# Side-chain replacements in a minibinder for a TetR family regulator

A phenylalanine stands out from one helix of our target, a TetR family transcriptional regulator from Slackia heliotrinireducens, and both helices of a 67-residue minibinder meet over its ring. All structures and binding effects here are computed, and none has been tested experimentally.

Target sequence: MGSIDTMMLLGDTFVELSENLPFDKISVSDIVAASQKNRKTFYYHFESKTHLIRWIFRSDLARMLRDRFEESQLVFEPMTEESMPDLPYYVRLKTGVRSLDSSEFLRAFADVLQERKTYYRRALRSNEPDSLRTYLINLYTPALEDDIRFILSNRWLSESSIRFLAEFYSGAIITYIITKLSTSDDEDILEDMKHFTNIVHSSLEEQINQQQLRRMA

Starting binder: MDKKFKEQLYEFLEFLKEMLEEVKAKKVSADNKELKQVAIESLEKQIRMLERFLKEQEEADAAEERQ

Modelled complex:
């Protein structure tokens, strides 16, 4: 029927197959046979299995973000050949409110992984250049670079330092999540995320508060 | 570099090192052994990245103070 229904069917089929098979043992032919589709239908929607794996995550995340955030807060990728510009992937910071809370974003992100925990453990295992893990780091590095520039604009860091911190923070969040997925079956994977938020968000909140106090004094 | 921000990065470095030791020591199911190794390698990479960055910042701060 609709294009999205077919994409969801192909994605759900892959997730189901991955319950019993390693990712590298699941072919496009396996996916289309199990979903009662054909290769033309698969390639109409997805360039590759890698594209499908990225889309599964982006679709899951988009649903979670639309459920938890206002439309005006949703951030989308720019239109490029490789982007998914119709799926929100991040949220705007709310200014002037102490509940500026990318922890709500990180909670939504973690809940996506938790809802399909076994699948995402397998999806995040690879460190290959085309892996989901590498994709997520590359997806969020530019967004975090912009966030850091907002916090630290005209402050004491070079552009190379800003780029470093964005890459580091993106990698650190993903590493923390992978660590929790590998070591815990029942735990809230965000229990210790406060350490990751101290570097970026506590600096933002502190900077805003200090500027507000200076204006009142 | 801002002194408070630098202190936060050193606290985060200590947190990563503690997490690395915890992950190394934790027994996991056979299904999770590969992901555990990925976590260890990623933590080691993040620690090296942050250590290098902080070393560069300490050298820059030291050079500025001599002037």
């Amino acid at each position: 029927m609709g294009s999205i229904d077919t994409m969801m069917l192909l994605g759900d089929t892959f997730v189901e197959l991955s319950e019993n098979l390693p990712f590298d043992k699941i072919s496009v032919s396996d996916i289309v046979a199990a979903s009662q589709k054909n290769r033309k239908t698969f390639y109409y929607h997805f360039e590759s299995k890698t594209h499908l794996i990225r889309w599964i995550f982006r679709s899951d995340l988009a649903r979670m973000l639309r459920d938890r955030f206002e439309e005006s807060q949703l951030v989308f990728e720019p239109m490029t050949e490789e982007s998914m510009p119709d799926l929100p992937y991040y949220v705007r910071l709310k200014t002037g409110v102490r509940s500026l809370d990318s922890s709500e974003f990180l909670r939504a992100f973690a809940d996506v992984l938790q809802e399909r925990k076994t699948y995402y453990r397998r999806a995040l295992r690879s460190n290959e250049p085309d892996s989901l893990r590498t994709y997520l780091i590359n997806l969020y590095t530019p967004a975090l670079e912009d966030d850091i520039r907002f916090i630290l604009s005209n402050r004491w860091l070079s552009e190379s330092s800003i780029r470093f911190l964005a890459e580091f923070y993106s990698g650190a969040i993903i590493t923390y999540i992978i660590t929790k997925l590998s070591t815990s079956d029942d735990e809230d994977i965000l229990e210790d995320m406060k350490h990751f938020t101290n570097i970026v968000h506590s600096s933002l909140e502190e900077q805003i508060n200090q500027q507000q106090l200076r204006r009142m004094a | 570099m801002d002194k408070k921000f630098k202190e936060q990065l050193y606290e985060f470095l200590e947190f990563l090192k503690e997490m690395l030791e915890e992950v190394k020591a934790k027994k996991v199911s056979a299904d999770n052994k590969e992901l555990k190794q990925v976590a260890i390698e990623s933590l080691e990479k993040q620690i090296r990245m942050l250590e290098r960055f902080l070393k560069e910042q300490e050298e820059a701060d030291a050079a500025e103070e001599r002037q």

That phenylalanine is the target's F168. Each round makes replacements in the binder and compares the result with the parent sequence, the best design so far.

## F to V at position 12, M to I at position 49

The binder's F12, on helix 1, lies against the target's F168, A172, H195, F196 and I199, while M49, on helix 2, meets F164 and F168. Are valine and isoleucine worth having here? Probably not; binding is predicted to fall sharply. The model finds no reliable placement for the binder. These shorter, branched side chains may fail to reach the aromatic patch, though we cannot separate their effects.

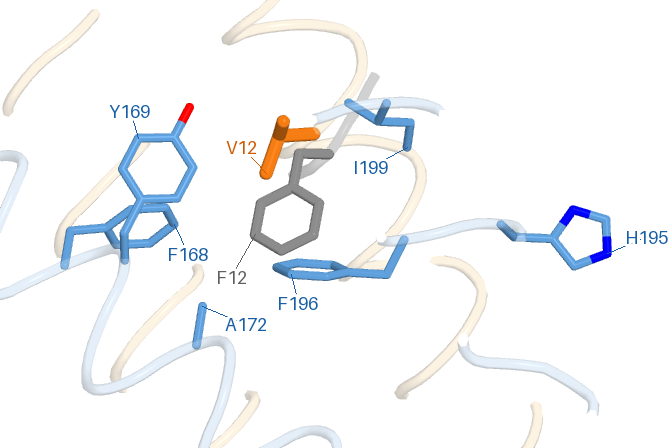
F to V at position 12 near target F168, A172, F196 and I199, with the old side chain gray, the new one orange and target residues blue. Only one of the repeated predictions is pictured each time, with dashes for its possible hydrogen bonds; the text counts only contacts that most of the models share.

## V to T at position 23, F to Y at position 53

V23, on helix 1, touches the target's T179, and F53, on helix 2, touches its S161, F164 and L165. Does this pair gain affinity? Yes, predicted affinity improves greatly, and both replacements enter the parent sequence. T23 stays against T179. Y53 leaves L165, keeps the other contacts and hydrogen-bonds to S161. That bond is a plausible reason, but either new hydroxyl could contribute.

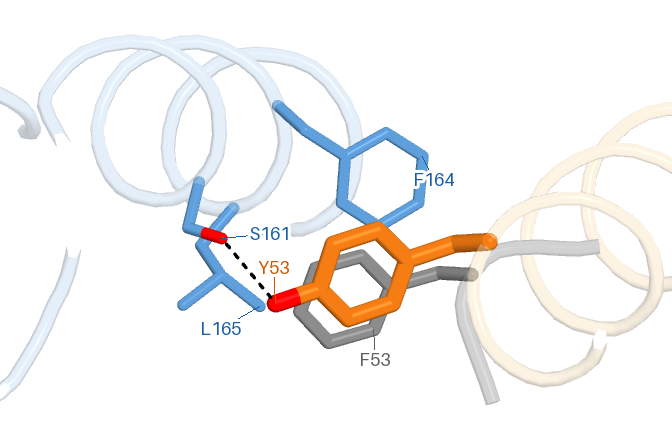
F to Y at position 53, with target S161, F164 and L165.

## F to E at position 5, S to T at position 42

F5, early in helix 1, rests on the target's L165 and S203, and S42, in helix 2, on its T175. Does binding get worse or better? Much worse, by prediction, with no trustworthy bound arrangement. A charge beside leucine may be costly, or threonine's extra methyl may crowd T175.

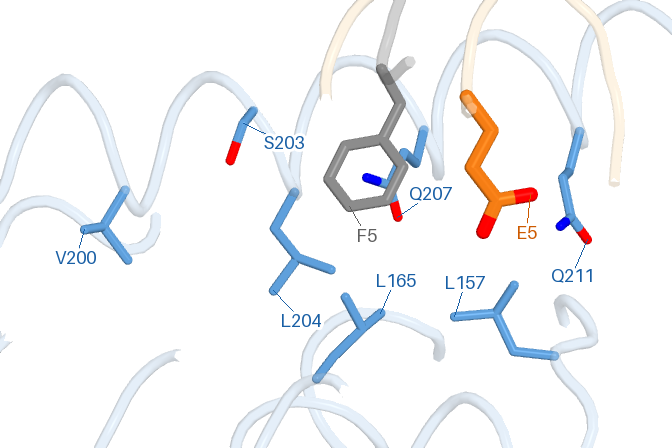
F to E at position 5, with target L157, L165 and S203.

## K to M at position 26, K to V at position 36

K26, in the loop between the helices, contacts the target's T183, while K36, on helix 2, grazes its S182. Does removing these charges improve binding? No, modelled binding is far worse, and the binder's position becomes uncertain. Such modest contacts do not explain the loss.

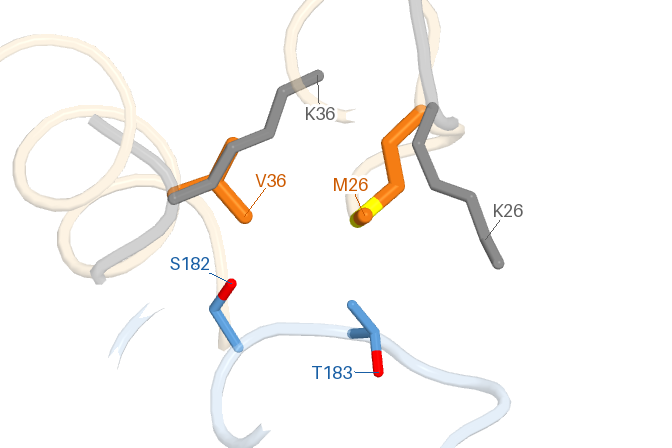
K to M at position 26 and K to V at position 36, with target S182 and T183.

## Q to H at position 8

Q8, on helix 1, hydrogen-bonds to the target's S202. Is histidine worth it? Not for binding; little change is expected, so the parent sequence stays. H8 only brushes S202 and S203, while the binder's F15 picks up the target's Y176. The lost bond seems dispensable.

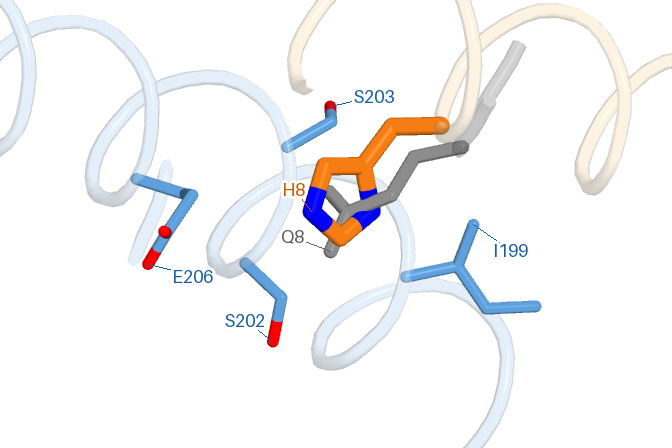
Q to H at position 8, with target I199, S202, S203 and E206.

## E to Y at position 34, A to T at position 39

On helix 2, E34 forms a salt bridge with the target's R125, and A39 nestles against its I178 and T179. Is this a gain in affinity? No, predicted affinity drops steeply, and no dependable complex emerges. Tyrosine cannot supply the negative charge, and threonine may be too bulky for alanine's space. Either could be responsible.

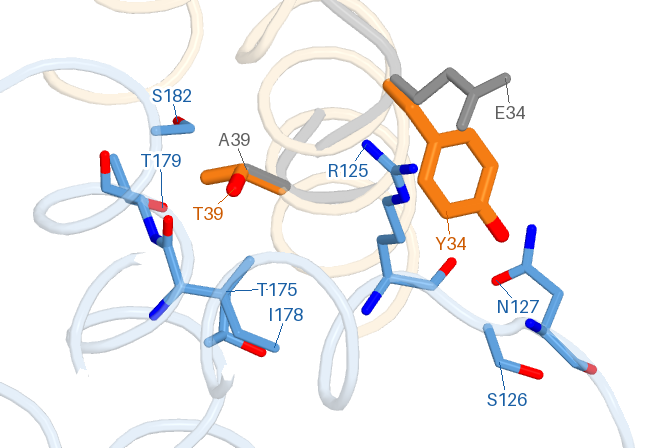
E to Y at position 34 and A to T at position 39, laid onto the earlier design's pose, with target R125, I178 and T179.

## F to Y at position 15

F15, on helix 1, leans on the target's F196. Will tyrosine make binding worse or better? Better, most likely, according to the model, and Y15 joins the parent sequence. It keeps F196 and adds H195. A ring with a polar tip probably suits this boundary between oily and polar residues.

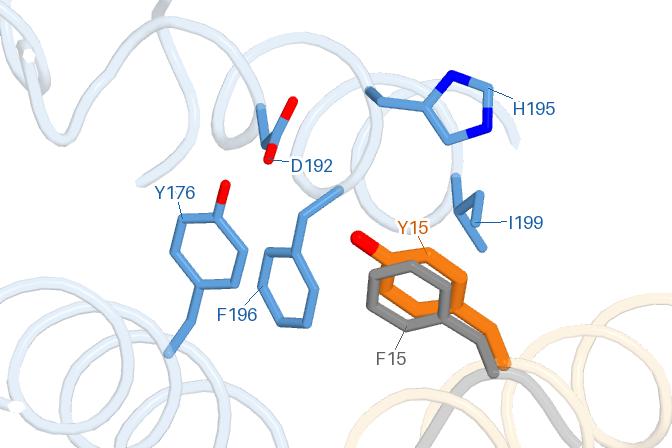
F to Y at position 15, with target Y176, D192, H195 and F196.

## Q to H at position 8, K to H at position 45

Q8 now only skims the target's S202, S203 and E206, and K45, on helix 2, has no lasting target contact. Do histidines here improve binding? Yes, in the prediction, and both are carried forward. H8 lightly touches I199 and S202, and H45 remains free, so contacts offer no explanation. H8 alone was neutral earlier, which hints at H45, but that parent sequence lacked Y15.

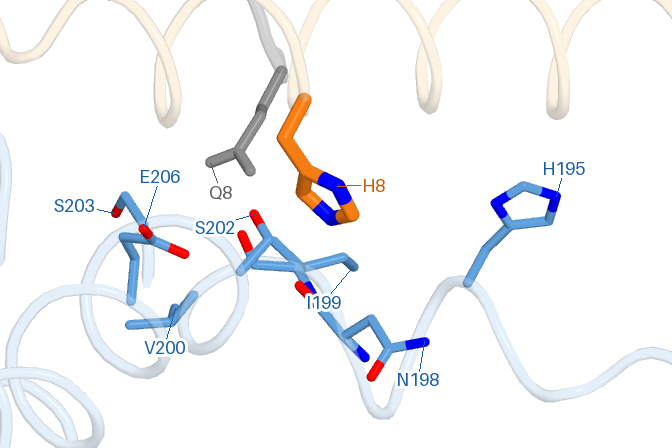
Q to H at position 8, with target I199, S202, S203 and E206.

## F to L at position 5, E to K at position 7

F5 sits against the target's L165, while its helix neighbour E7 makes no regular target contact. Is this pair worthwhile? Not for binding, which is expected to stay about level; neither is kept. L5 shifts to the target's L157, and K7 stays unengaged. The binder's L9 takes up L165 and H8 meets S203, perhaps compensating, while N32 loses its hydrogen bond to the target's R121.

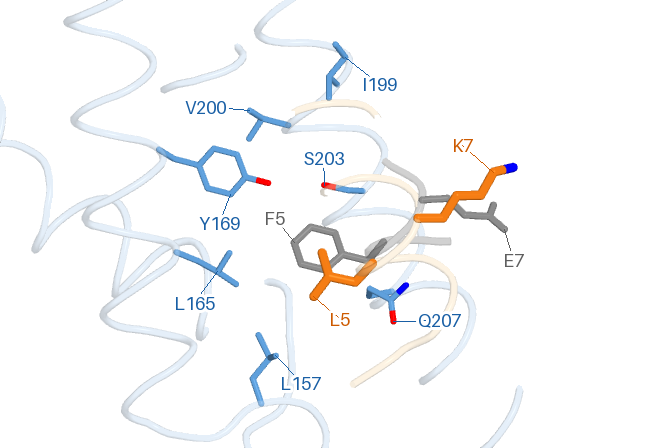
F to L at position 5 and E to K at position 7, with target L157, L165 and S203.

## K to L at position 36, A to E at position 39

K36 just reaches the target's S182, and A39 fits against its I178 and T179. Do these replacements raise affinity? No, computed affinity is greatly reduced, and the model cannot settle on a complex. Enlarging A39 again accompanies a large loss, suggesting tight space, although L36 may share the blame.

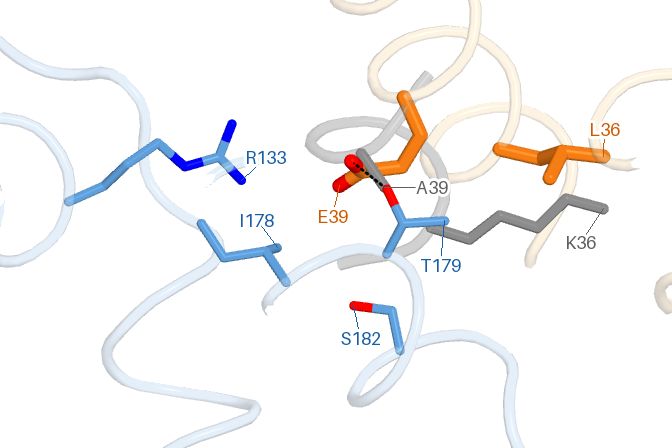
K to L at position 36 and A to E at position 39, with target I178, T179 and S182.

## D to I at position 2, K to S at position 36

D2, at the binder's tip, brushes the target's W156, as K36 does its S182. Worse or better? Most likely neither, the model says, and the parent sequence stands. I2 settles against W156, S36 still grazes S182, and the bond from N32 to the target's R121 disappears. Position 36 apparently does not require lysine.

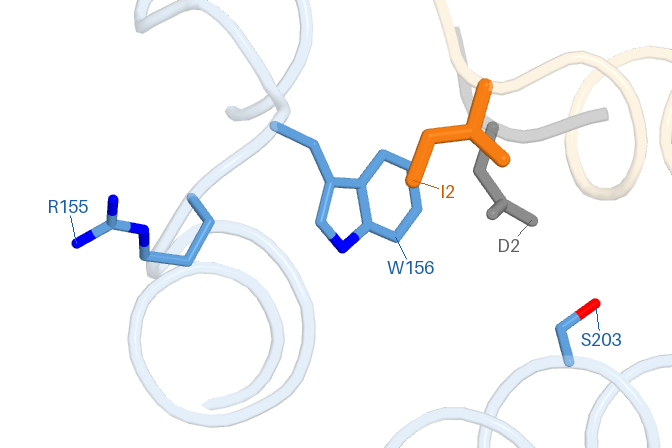
D to I at position 2, with target R155, W156 and S203.

## K to F at position 26, L to I at position 43

K26 touches the target's T183, and L43, on helix 2, its T175. Does this pair improve binding? No, it makes predicted binding much worse. Both new residues keep those partners, and the binder gains a salt bridge from K4 to E206 and a hydrogen bond from S42 to R133. However, its M19 leaves T179 and its N32 leaves R121. The loop end of the binder may be seated less well, through either replacement.

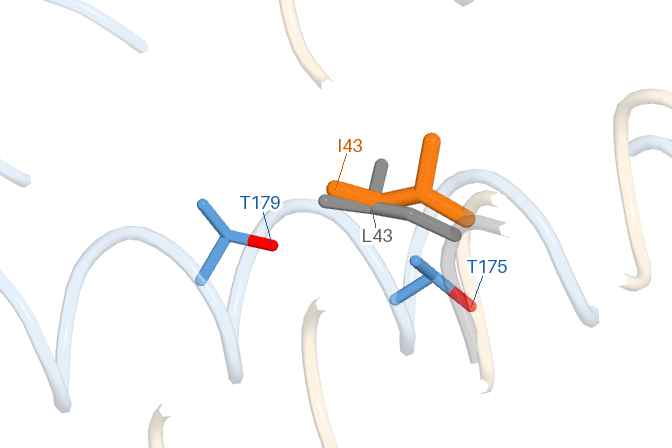
L to I at position 43, with target T175 and T179.

## F to L at position 5, F to M at position 12

F5 meets the target's L165, and F12 now spans its F168, Y169, A172, F196 and I199. Is giving up both rings worth it? Not for binding; no real change is expected, and the rings stay. L5 hardly reaches L165, but the binder's L9 fills in. M12 retains F168, Y169 and F196, suggesting that a long, flexible side chain can reach where valine may not.

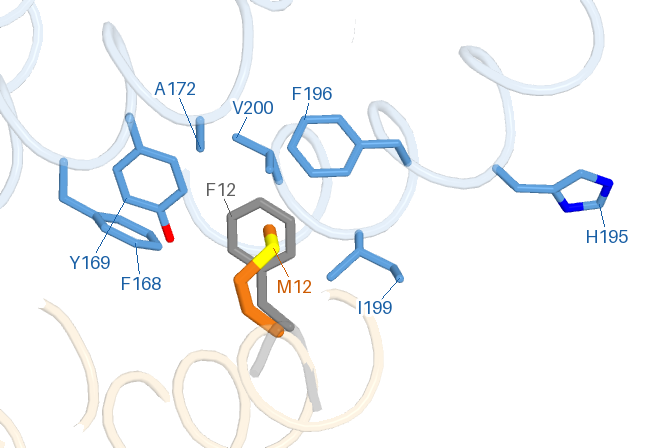
F to M at position 12, with target F168, Y169, F196 and I199.

## R to K at position 52

R52, on helix 2, has no persistent target contact. Is lysine a gain-of-affinity replacement? No, predicted affinity is essentially unchanged, and R52 stays. K52 is equally uninvolved and keeps the charge. Elsewhere, the binder's Q46 moves its hydrogen bond from the backbone of the target's F168 to that of A172, F12 loses A172, and N32 loses its bond to R121, apparently at little net cost.

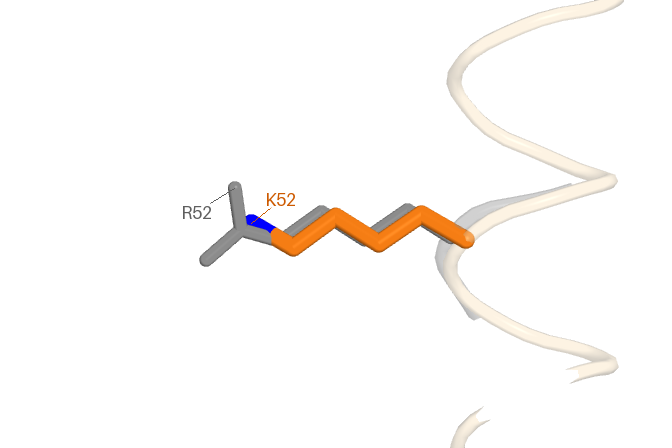
R to K at position 52, with no target residue close enough to draw.

## H to R at position 8, Y to S at position 15

H8 skims the target's I199 and S202. Y15 lies against its H195 and F196 and, in the current model, hydrogen-bonds to the backbone of D192. Does binding get worse or better? Far worse, by prediction. R8 reaches S203, S15 merely grazes I199, and N32 again loses its bond to R121. Losing tyrosine's ring and reach is the likeliest cause, though R8 is not tested alone.

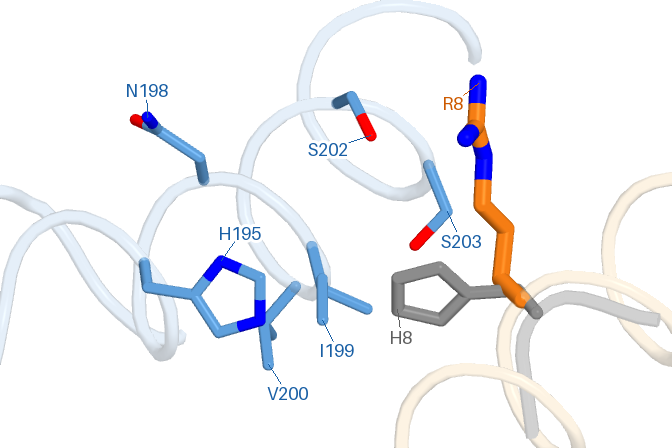
H to R at position 8, with target I199, S202 and S203.

## What does this target want?

The best design carries H8, Y15, T23, H45 and Y53, and is predicted to bind far better than the start, with a confidently modelled interface.

Final binder: MDKKFKEHLYEFLEYLKEMLEETKAKKVSADNKELKQVAIESLEHQIRMLERYLKEQEEADAAEERQ

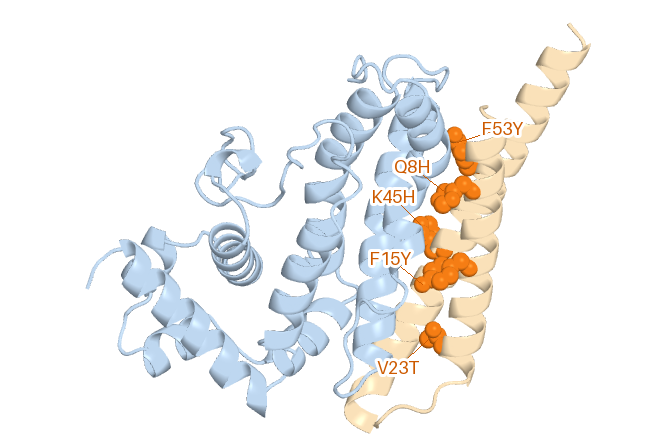
The whole final complex, target pale blue and binder pale orange, with side chains that differ from the start as orange spheres.

The predictions favor a hydrophobic core around the target's F168, supplied by the binder's F12, L16, M49 and L50, with Q46 bonding to the target backbone. Position 12 seems to need length and position 5 an oily side chain, with methionine and leucine respectively tolerated. At the edges, the models favor tyrosines: Y15 by the target's H195, F196 and D192, and Y53, which arrived together with T23, by its S161.

Toward the loop, they favor keeping the binder's L35 against the target's I178 and L181, acidic E34 beside R125, small A39 and S42, and L43 against T175. Bulk at 39, charge at 5, short side chains at 12 or 15, and hydrophobic replacements for K26 are best avoided. Each accompanies a large predicted loss, though always alongside another replacement.